Changing a minibinder against a VOC domain protein

An arginine on a target loop was the landmark of this site, with side chains from several strands of the starting binder gathered around it. The target was a VOC domain-containing protein from the Nitrospinae/Tectomicrobia group, and the binder was an 82-residue minibinder. Nobody measured binding here; every structure and outcome came from computational prediction.

Target sequence: MGKIGPSGKGGIMGVIGGYHHVHIVSPDPEAVARWLGEFLGGEVTGREEPRGARNVIVRIGEAALSIRTPRPSDKIIETEGARPFGLDHICFLVDDLKAMVERMRAGGVEIAEEIFAHSGGSDAAFVVGPENVLFELIQKK

Starting binder: MVTKNIYPMAPPLFAEANIFIENIKYTIYLVKLTKFDEDTNEKYEVYAVSLYDKKGLQEEKDLKDLEEGFKIFEEMIEKYSN

Here is the predicted structure of the unmutated complex.
């Protein structure tokens, strides 16, 4: 967790931490949250309905994900597995990558990239989650 | 086809039904959730019966107690099972 340097005090406005959470838009947030619980150890910490969209709030380690239904103003495009320009994946650090990948495979999760040597001496893999969200899993050595 | 799961020991998700009709899937949840007053932004809690299809949340009824929630849950299953 980073620290705000001296320029962050004295009434100057700016970003004061890391990113707070990520939103996933889904027609069925409960199903997404169940997947996160089963495979990534996610814990639902809240169910809310601000501004007419259902949110299911999930904590994974120190990370927060919110899964919400579309709002009427959203322009949702179904990609049929294609990956548009933009956010490509979400990455988590894991303690036992091999065990997690095998558990995910046994549970029917698509392994997009099998375990490979990542830069800096880590191992990594990619798996496909709900709504075609790509997850990278990294085990530091 | 209709499947139904009741979770008496797993609040705040108490029930789920899946309805499959003519290539359409509906899912109905009975949940306890937090809402926000439009004017004051104060939190309050309801029991909600919510219907989803492939486009997302299509119908929801808010109730103050769980017994009424289960009643409406069953009524919504019947409504969408025909």

That arginine was the target's Arg54. Nearby, target Arg47 and Glu49 formed backbone hydrogen bonds with binder Thr34, while target Asp28, Glu30 and Arg34 made up another patch. Each variant was built on the running best, and every change was in the binder.

With Glu60 to Asp, the interface was predicted to bind better. Both side chains formed a salt bridge with target Arg54 while sitting near the like-charged target Glu49. The shorter acid may have fitted this spot more neatly, and binder Leu33 also gained packing against target Glu48 and Glu49. This became the running best.

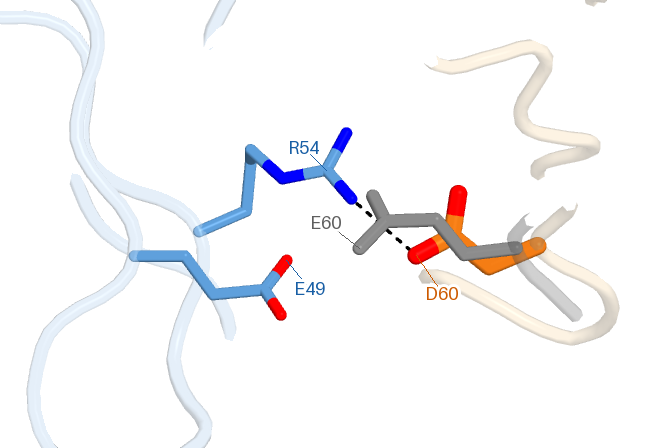
Glu60 to Asp beside target Glu49 and Arg54, with the old side chain gray, the new one orange and target residues blue. In every panel, a dashed line is a polar contact in that particular model; the text follows the consensus of the predictions, so the two can differ.

For Thr27 to Tyr, the computed change in binding was a decrease. Either strand residue only grazed target Asp28, so the ring added little. Elsewhere, binder Tyr52 gained packing on target Pro29, but binder Pro12 lost its contact with target Arg47. The change was dropped.

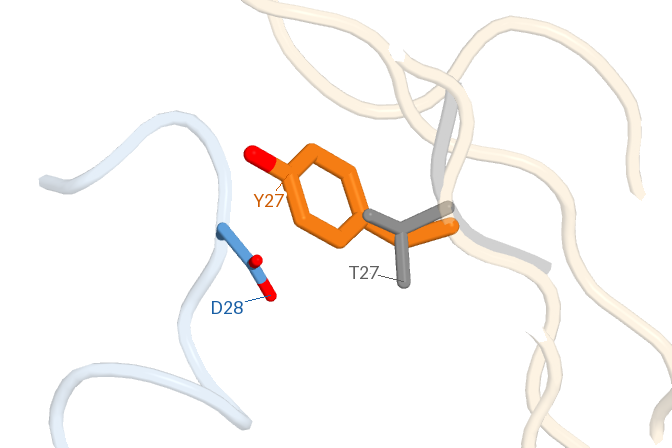
Thr27 to Tyr beside target Asp28.

Predicted binding with Tyr29 to Lys worsened sharply. The tyrosine had hydrogen-bonded to target Asp28 and lain against Asp28 and Glu30, whereas the lysine variant had no reliable bound pose. A positive charge might seem to suit those acids, but it apparently could not replace a broad ring and its hydroxyl. Tyr29 stayed.

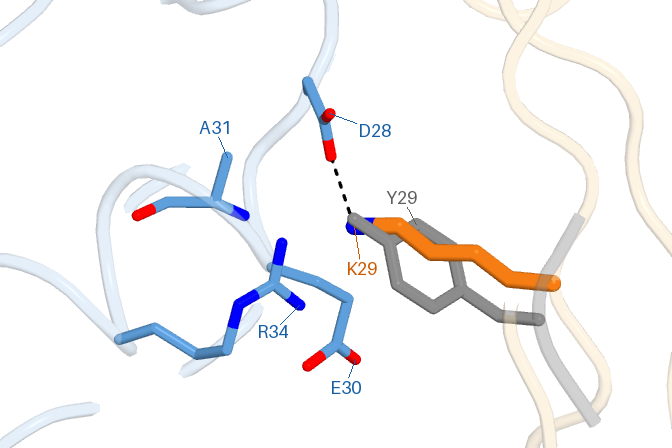
Tyr29 to Lys with target Asp28, Glu30, Ala31 and Arg34.

Carrying Pro12 to Gly, the binder was expected to attach much more firmly. The loop proline had packed against target Arg47, and the glycine made a backbone hydrogen bond to it instead. Glycine permits backbone angles that proline forbids, which probably let the loop settle against the arginine. The change was carried forward.

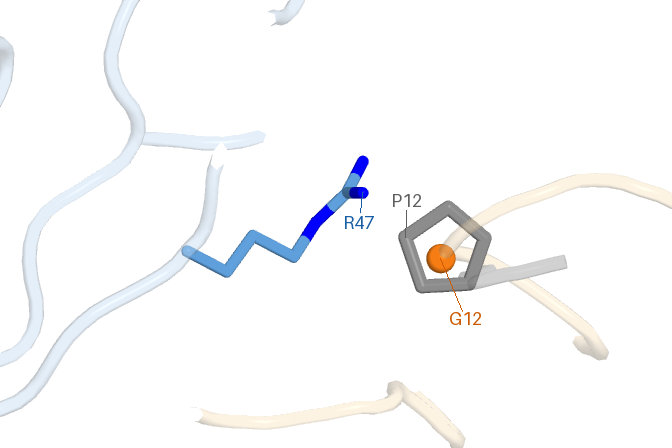
Pro12 to Gly beside target Arg47.

The takeaway for Glu16 to Asp was that modelled binding held steady. The shorter acid kept this strand's salt bridge with target Arg34, and binder Tyr52 picked up packing on target Pro29. The running best kept Glu16.

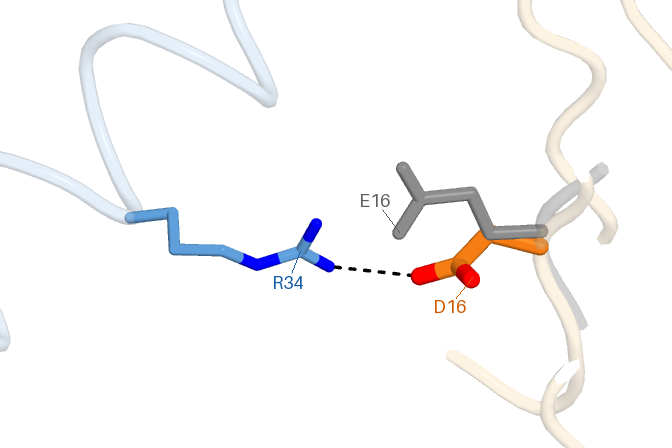
Glu16 to Asp beside target Arg34.

The variant combining Ala10 to Glu, Phe36 to Glu and Leu57 to Ile was predicted to bind more tightly than the running best. Position 10 had no stable target contact before or after. Phe36 had packed against target Glu48, Glu49 and Pro50, and its replacement made no lasting contact. In a loop, Ile57 packed against target Arg54 and Thr69, which the leucine had only brushed.

Binder Thr34 also lost its packing on target Glu48 and its backbone bond to Glu49, and binder Lys35 stopped packing on that same Glu49. The isoleucine's fit was a plausible source of the gain, but no variant isolated it. All three changes were kept.

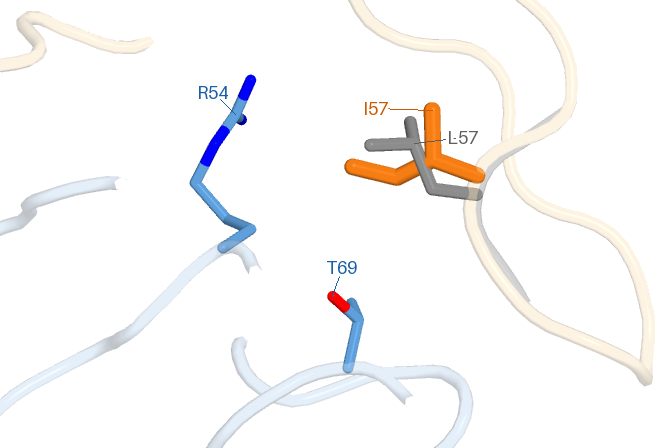
Leu57 to Ile beside target Arg54 and Thr69.

With Lys55 to Arg, the interface was computed to bind about the same. Both long, positive side chains only skimmed target Pro27 and Pro70 from a binder loop. Binder Tyr52 lost its packing on target Asp28 without evident cost, and Lys55 stayed.

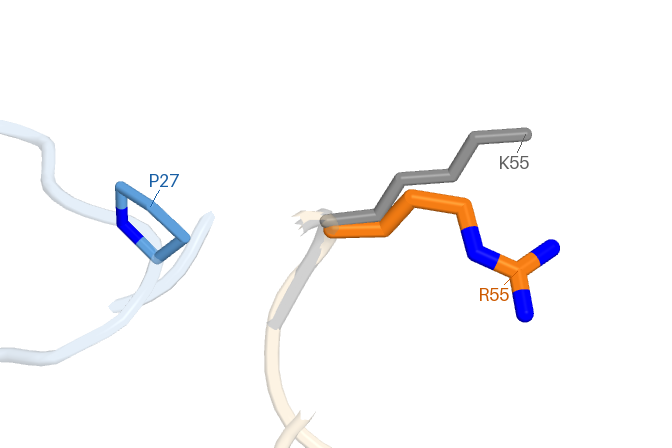
Lys55 to Arg beside target Pro27.

For Gly12 to Tyr, the predicted change in binding was a large decrease. By then Gly12 made only slight contact with target Arg47, and the tyrosine did no more. Binder Lys35 regained packing on target Glu49 and binder Tyr52 hydrogen-bonded to target Arg54, so the contacts did not explain the loss. Since glycine outdid both proline and tyrosine, the loop probably needed its flexibility or small size, and it was retained.

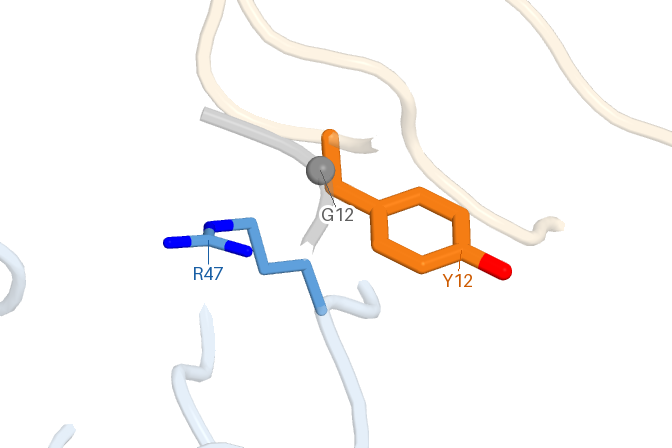
Gly12 to Tyr beside target Arg47.

Modelled binding with Ala48 to Glu worsened greatly. The alanine, on a binder strand, had hardly reached target Arg54. The glutamate formed a salt bridge with it, and binder Tyr52 gained a hydrogen bond to it, but the new acid also lay close to target Glu49. With binder Asp60 already there, crowding and repulsion likely outweighed those gains. Ala48 stayed.

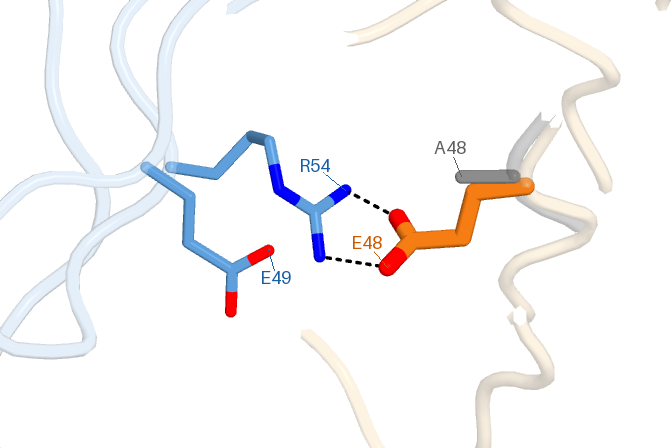
Ala48 to Glu beside target Glu49 and Arg54.

Carrying Glu16 to Asp, now on the newer running best, the binder was expected to attach about as firmly. The salt bridge to target Arg34 survived again, suggesting that either length of acid would serve. The change was not adopted.

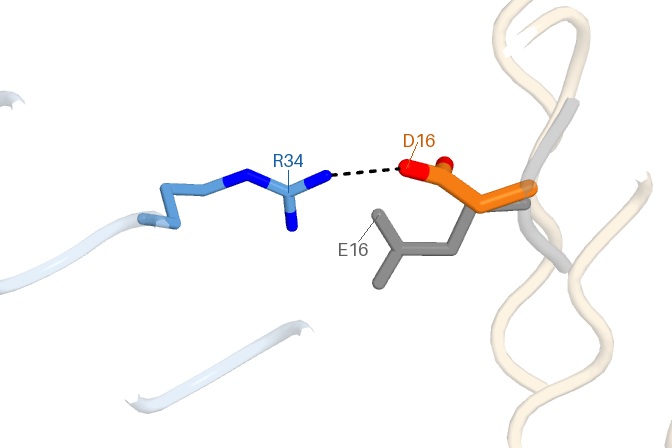
Glu16 to Asp with target Arg34.

For Asp60 to Lys, the upshot was that predicted binding deteriorated. The lysine packed on target Glu49 and turned the like-charge encounter into a salt bridge, but it gave up the bridge to target Arg54. Although binder Tyr52 gained a hydrogen bond to that arginine, pairing it with an acid appeared to matter more. Asp60 remained.

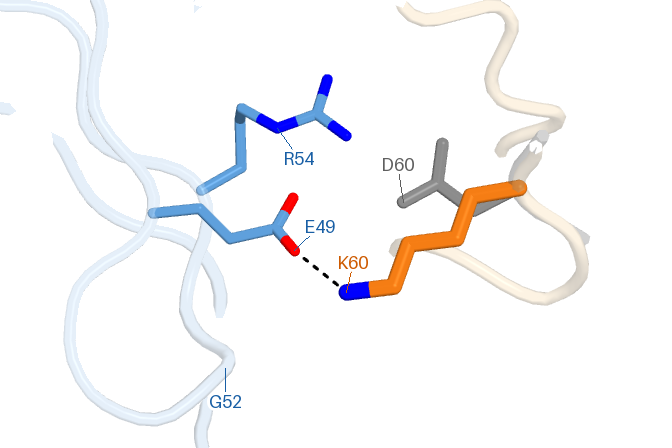
Asp60 to Lys with target Glu49, Gly52 and Arg54.

The Tyr7 to Ala variant was modelled to bind about as tightly as the running best. This loop tyrosine had only grazed target Arg34 and the alanine made no steady contact, so the ring seemed to contribute little. The running best was unchanged.

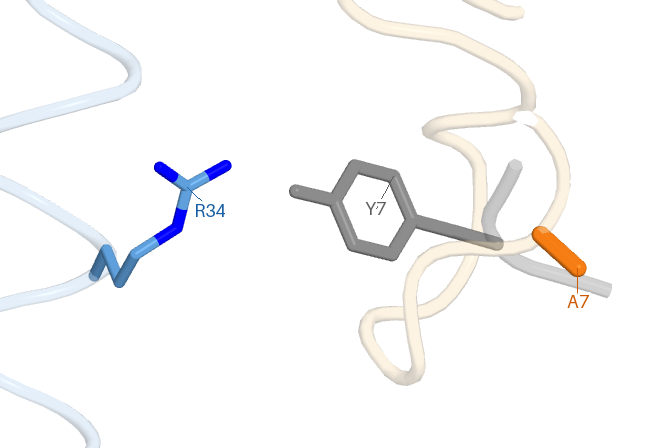
Tyr7 to Ala beside target Arg34.

With Leu33 to Ala, the interface was predicted to bind worse. From its strand, the leucine had packed against target Arg47, Glu48, Glu49 and Arg54, whereas alanine reached only Arg47 and Glu49. Charged side chains have nonpolar stems, and leucine probably covered them better. Binder Lys35 gained packing on target Glu49, but binder Asp62 also came near that acid, and binder Tyr52 lost its packing on target Asp28. Leu33 stayed.

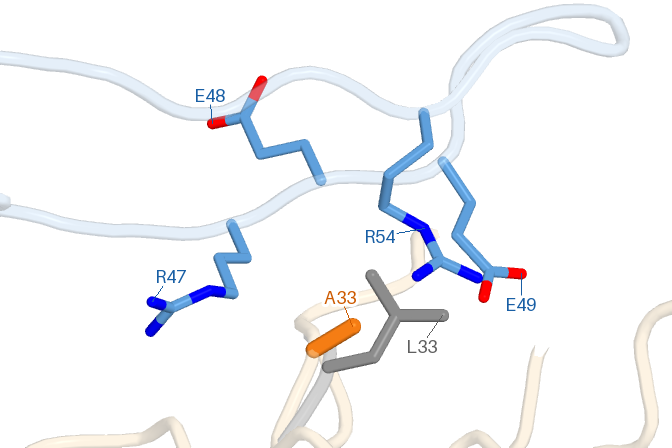
Leu33 to Ala with target Arg47, Glu48, Glu49 and Arg54.

For Leu33 to Ala together with Thr34 to Ser and Ala48 to Val, the computed change in binding was a large decrease. Ala33 packed only on target Arg47. Ser34 kept the backbone pairing with target Arg47 and restored that with Glu49, while Val48 merely brushed target Glu49 and Arg54. Binder Lys35 and Asp62 approached target Glu49 as before. Losing the leucine had been unfavorable alone, but any further cost could not be assigned to one of the other changes. None was kept.

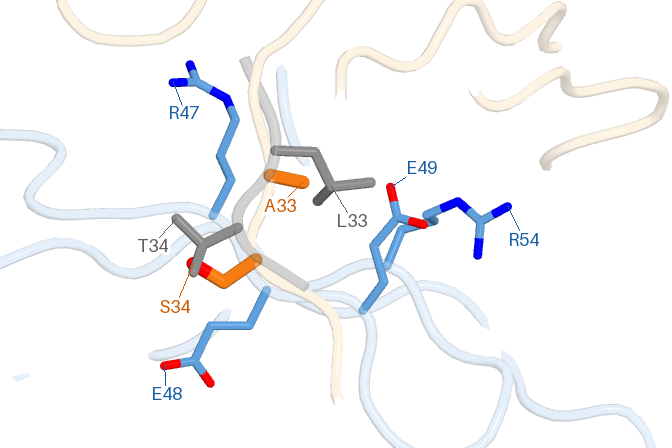
Leu33 to Ala and Thr34 to Ser with target Arg47, Glu48, Glu49 and Arg54.

Predicted binding with Thr34 to Met held. Both residues bonded backbone to backbone with target Arg47, which probably explained the tolerance for such a different side chain. Thr34 stayed.

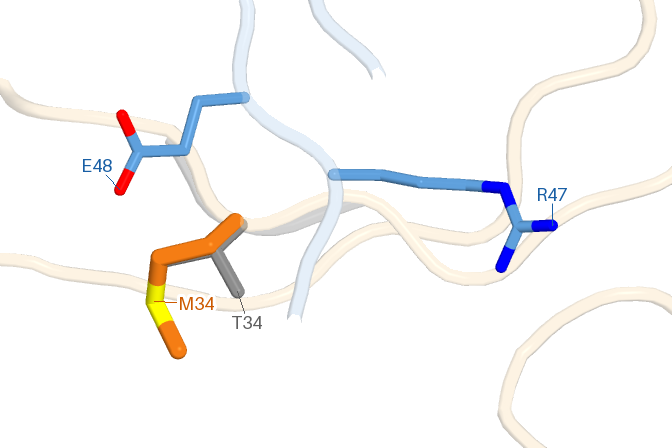
Thr34 to Met beside target Arg47 and Glu48.

Carrying Gly56 to Ile, the binder was expected to attach far less firmly. The loop glycine had lightly touched target Pro27, while the isoleucine packed on target Thr69 and the binder shifted its pose. Binder Val31 lost its packing on target Arg47, Ser50 its hydrogen bond to target Arg54, and Tyr52 its packing on target Asp28. In exchange, binder Leu13 met target Arg47 and Thr34 regained its backbone bond to target Glu49, though binder Glu45 also came near that acid. A branched side chain seemed too bulky or stiff for this loop, and it was dropped.

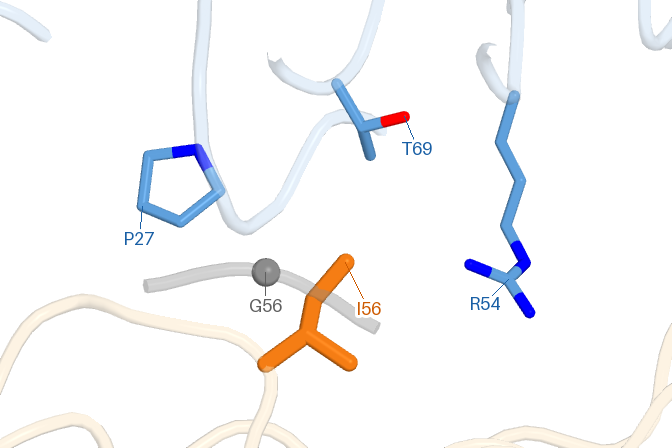
Gly56 to Ile with target Pro27, Arg54 and Thr69.

The overall best therefore carried Ala10 to Glu, Pro12 to Gly, Phe36 to Glu, Leu57 to Ile and Glu60 to Asp. It was predicted to bind far better than the start, with a confidently modelled interface. In that model, the loop's backbone bond to target Arg47 came from binder Pro11, and binder Lys43 formed a salt bridge with target Glu48.

Final binder: MVTKNIYPMEPGLFAEANIFIENIKYTIYLVKLTKEDEDTNEKYEVYAVSLYDKKGIQEDKDLKDLEEGFKIFEEMIEKYSN

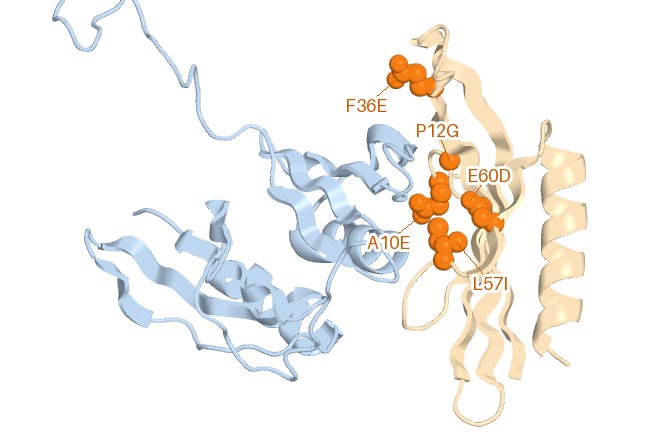
The final complex, with the target pale blue, the binder pale orange and side chains that differ from the start as orange spheres.

Taken together, the predictions favored surrounding target Arg54 with a short acid at binder position 60, a hydrogen bond from Ser50 and nonpolar packing from Leu33 and probably Ile57. At target Arg47, they favored packing from binder Val31 and Leu33, backbone pairing through position 34 and a flexible glycine at 12. Target Asp28 and Glu30 suited tyrosine at binder position 29, while target Arg34 accepted either acid at 16. The predictions argued against lysine at binder positions 29 or 60, an extra acid at 48, trimming Leu33 to alanine, and bulky side chains at 12, 27 or 56.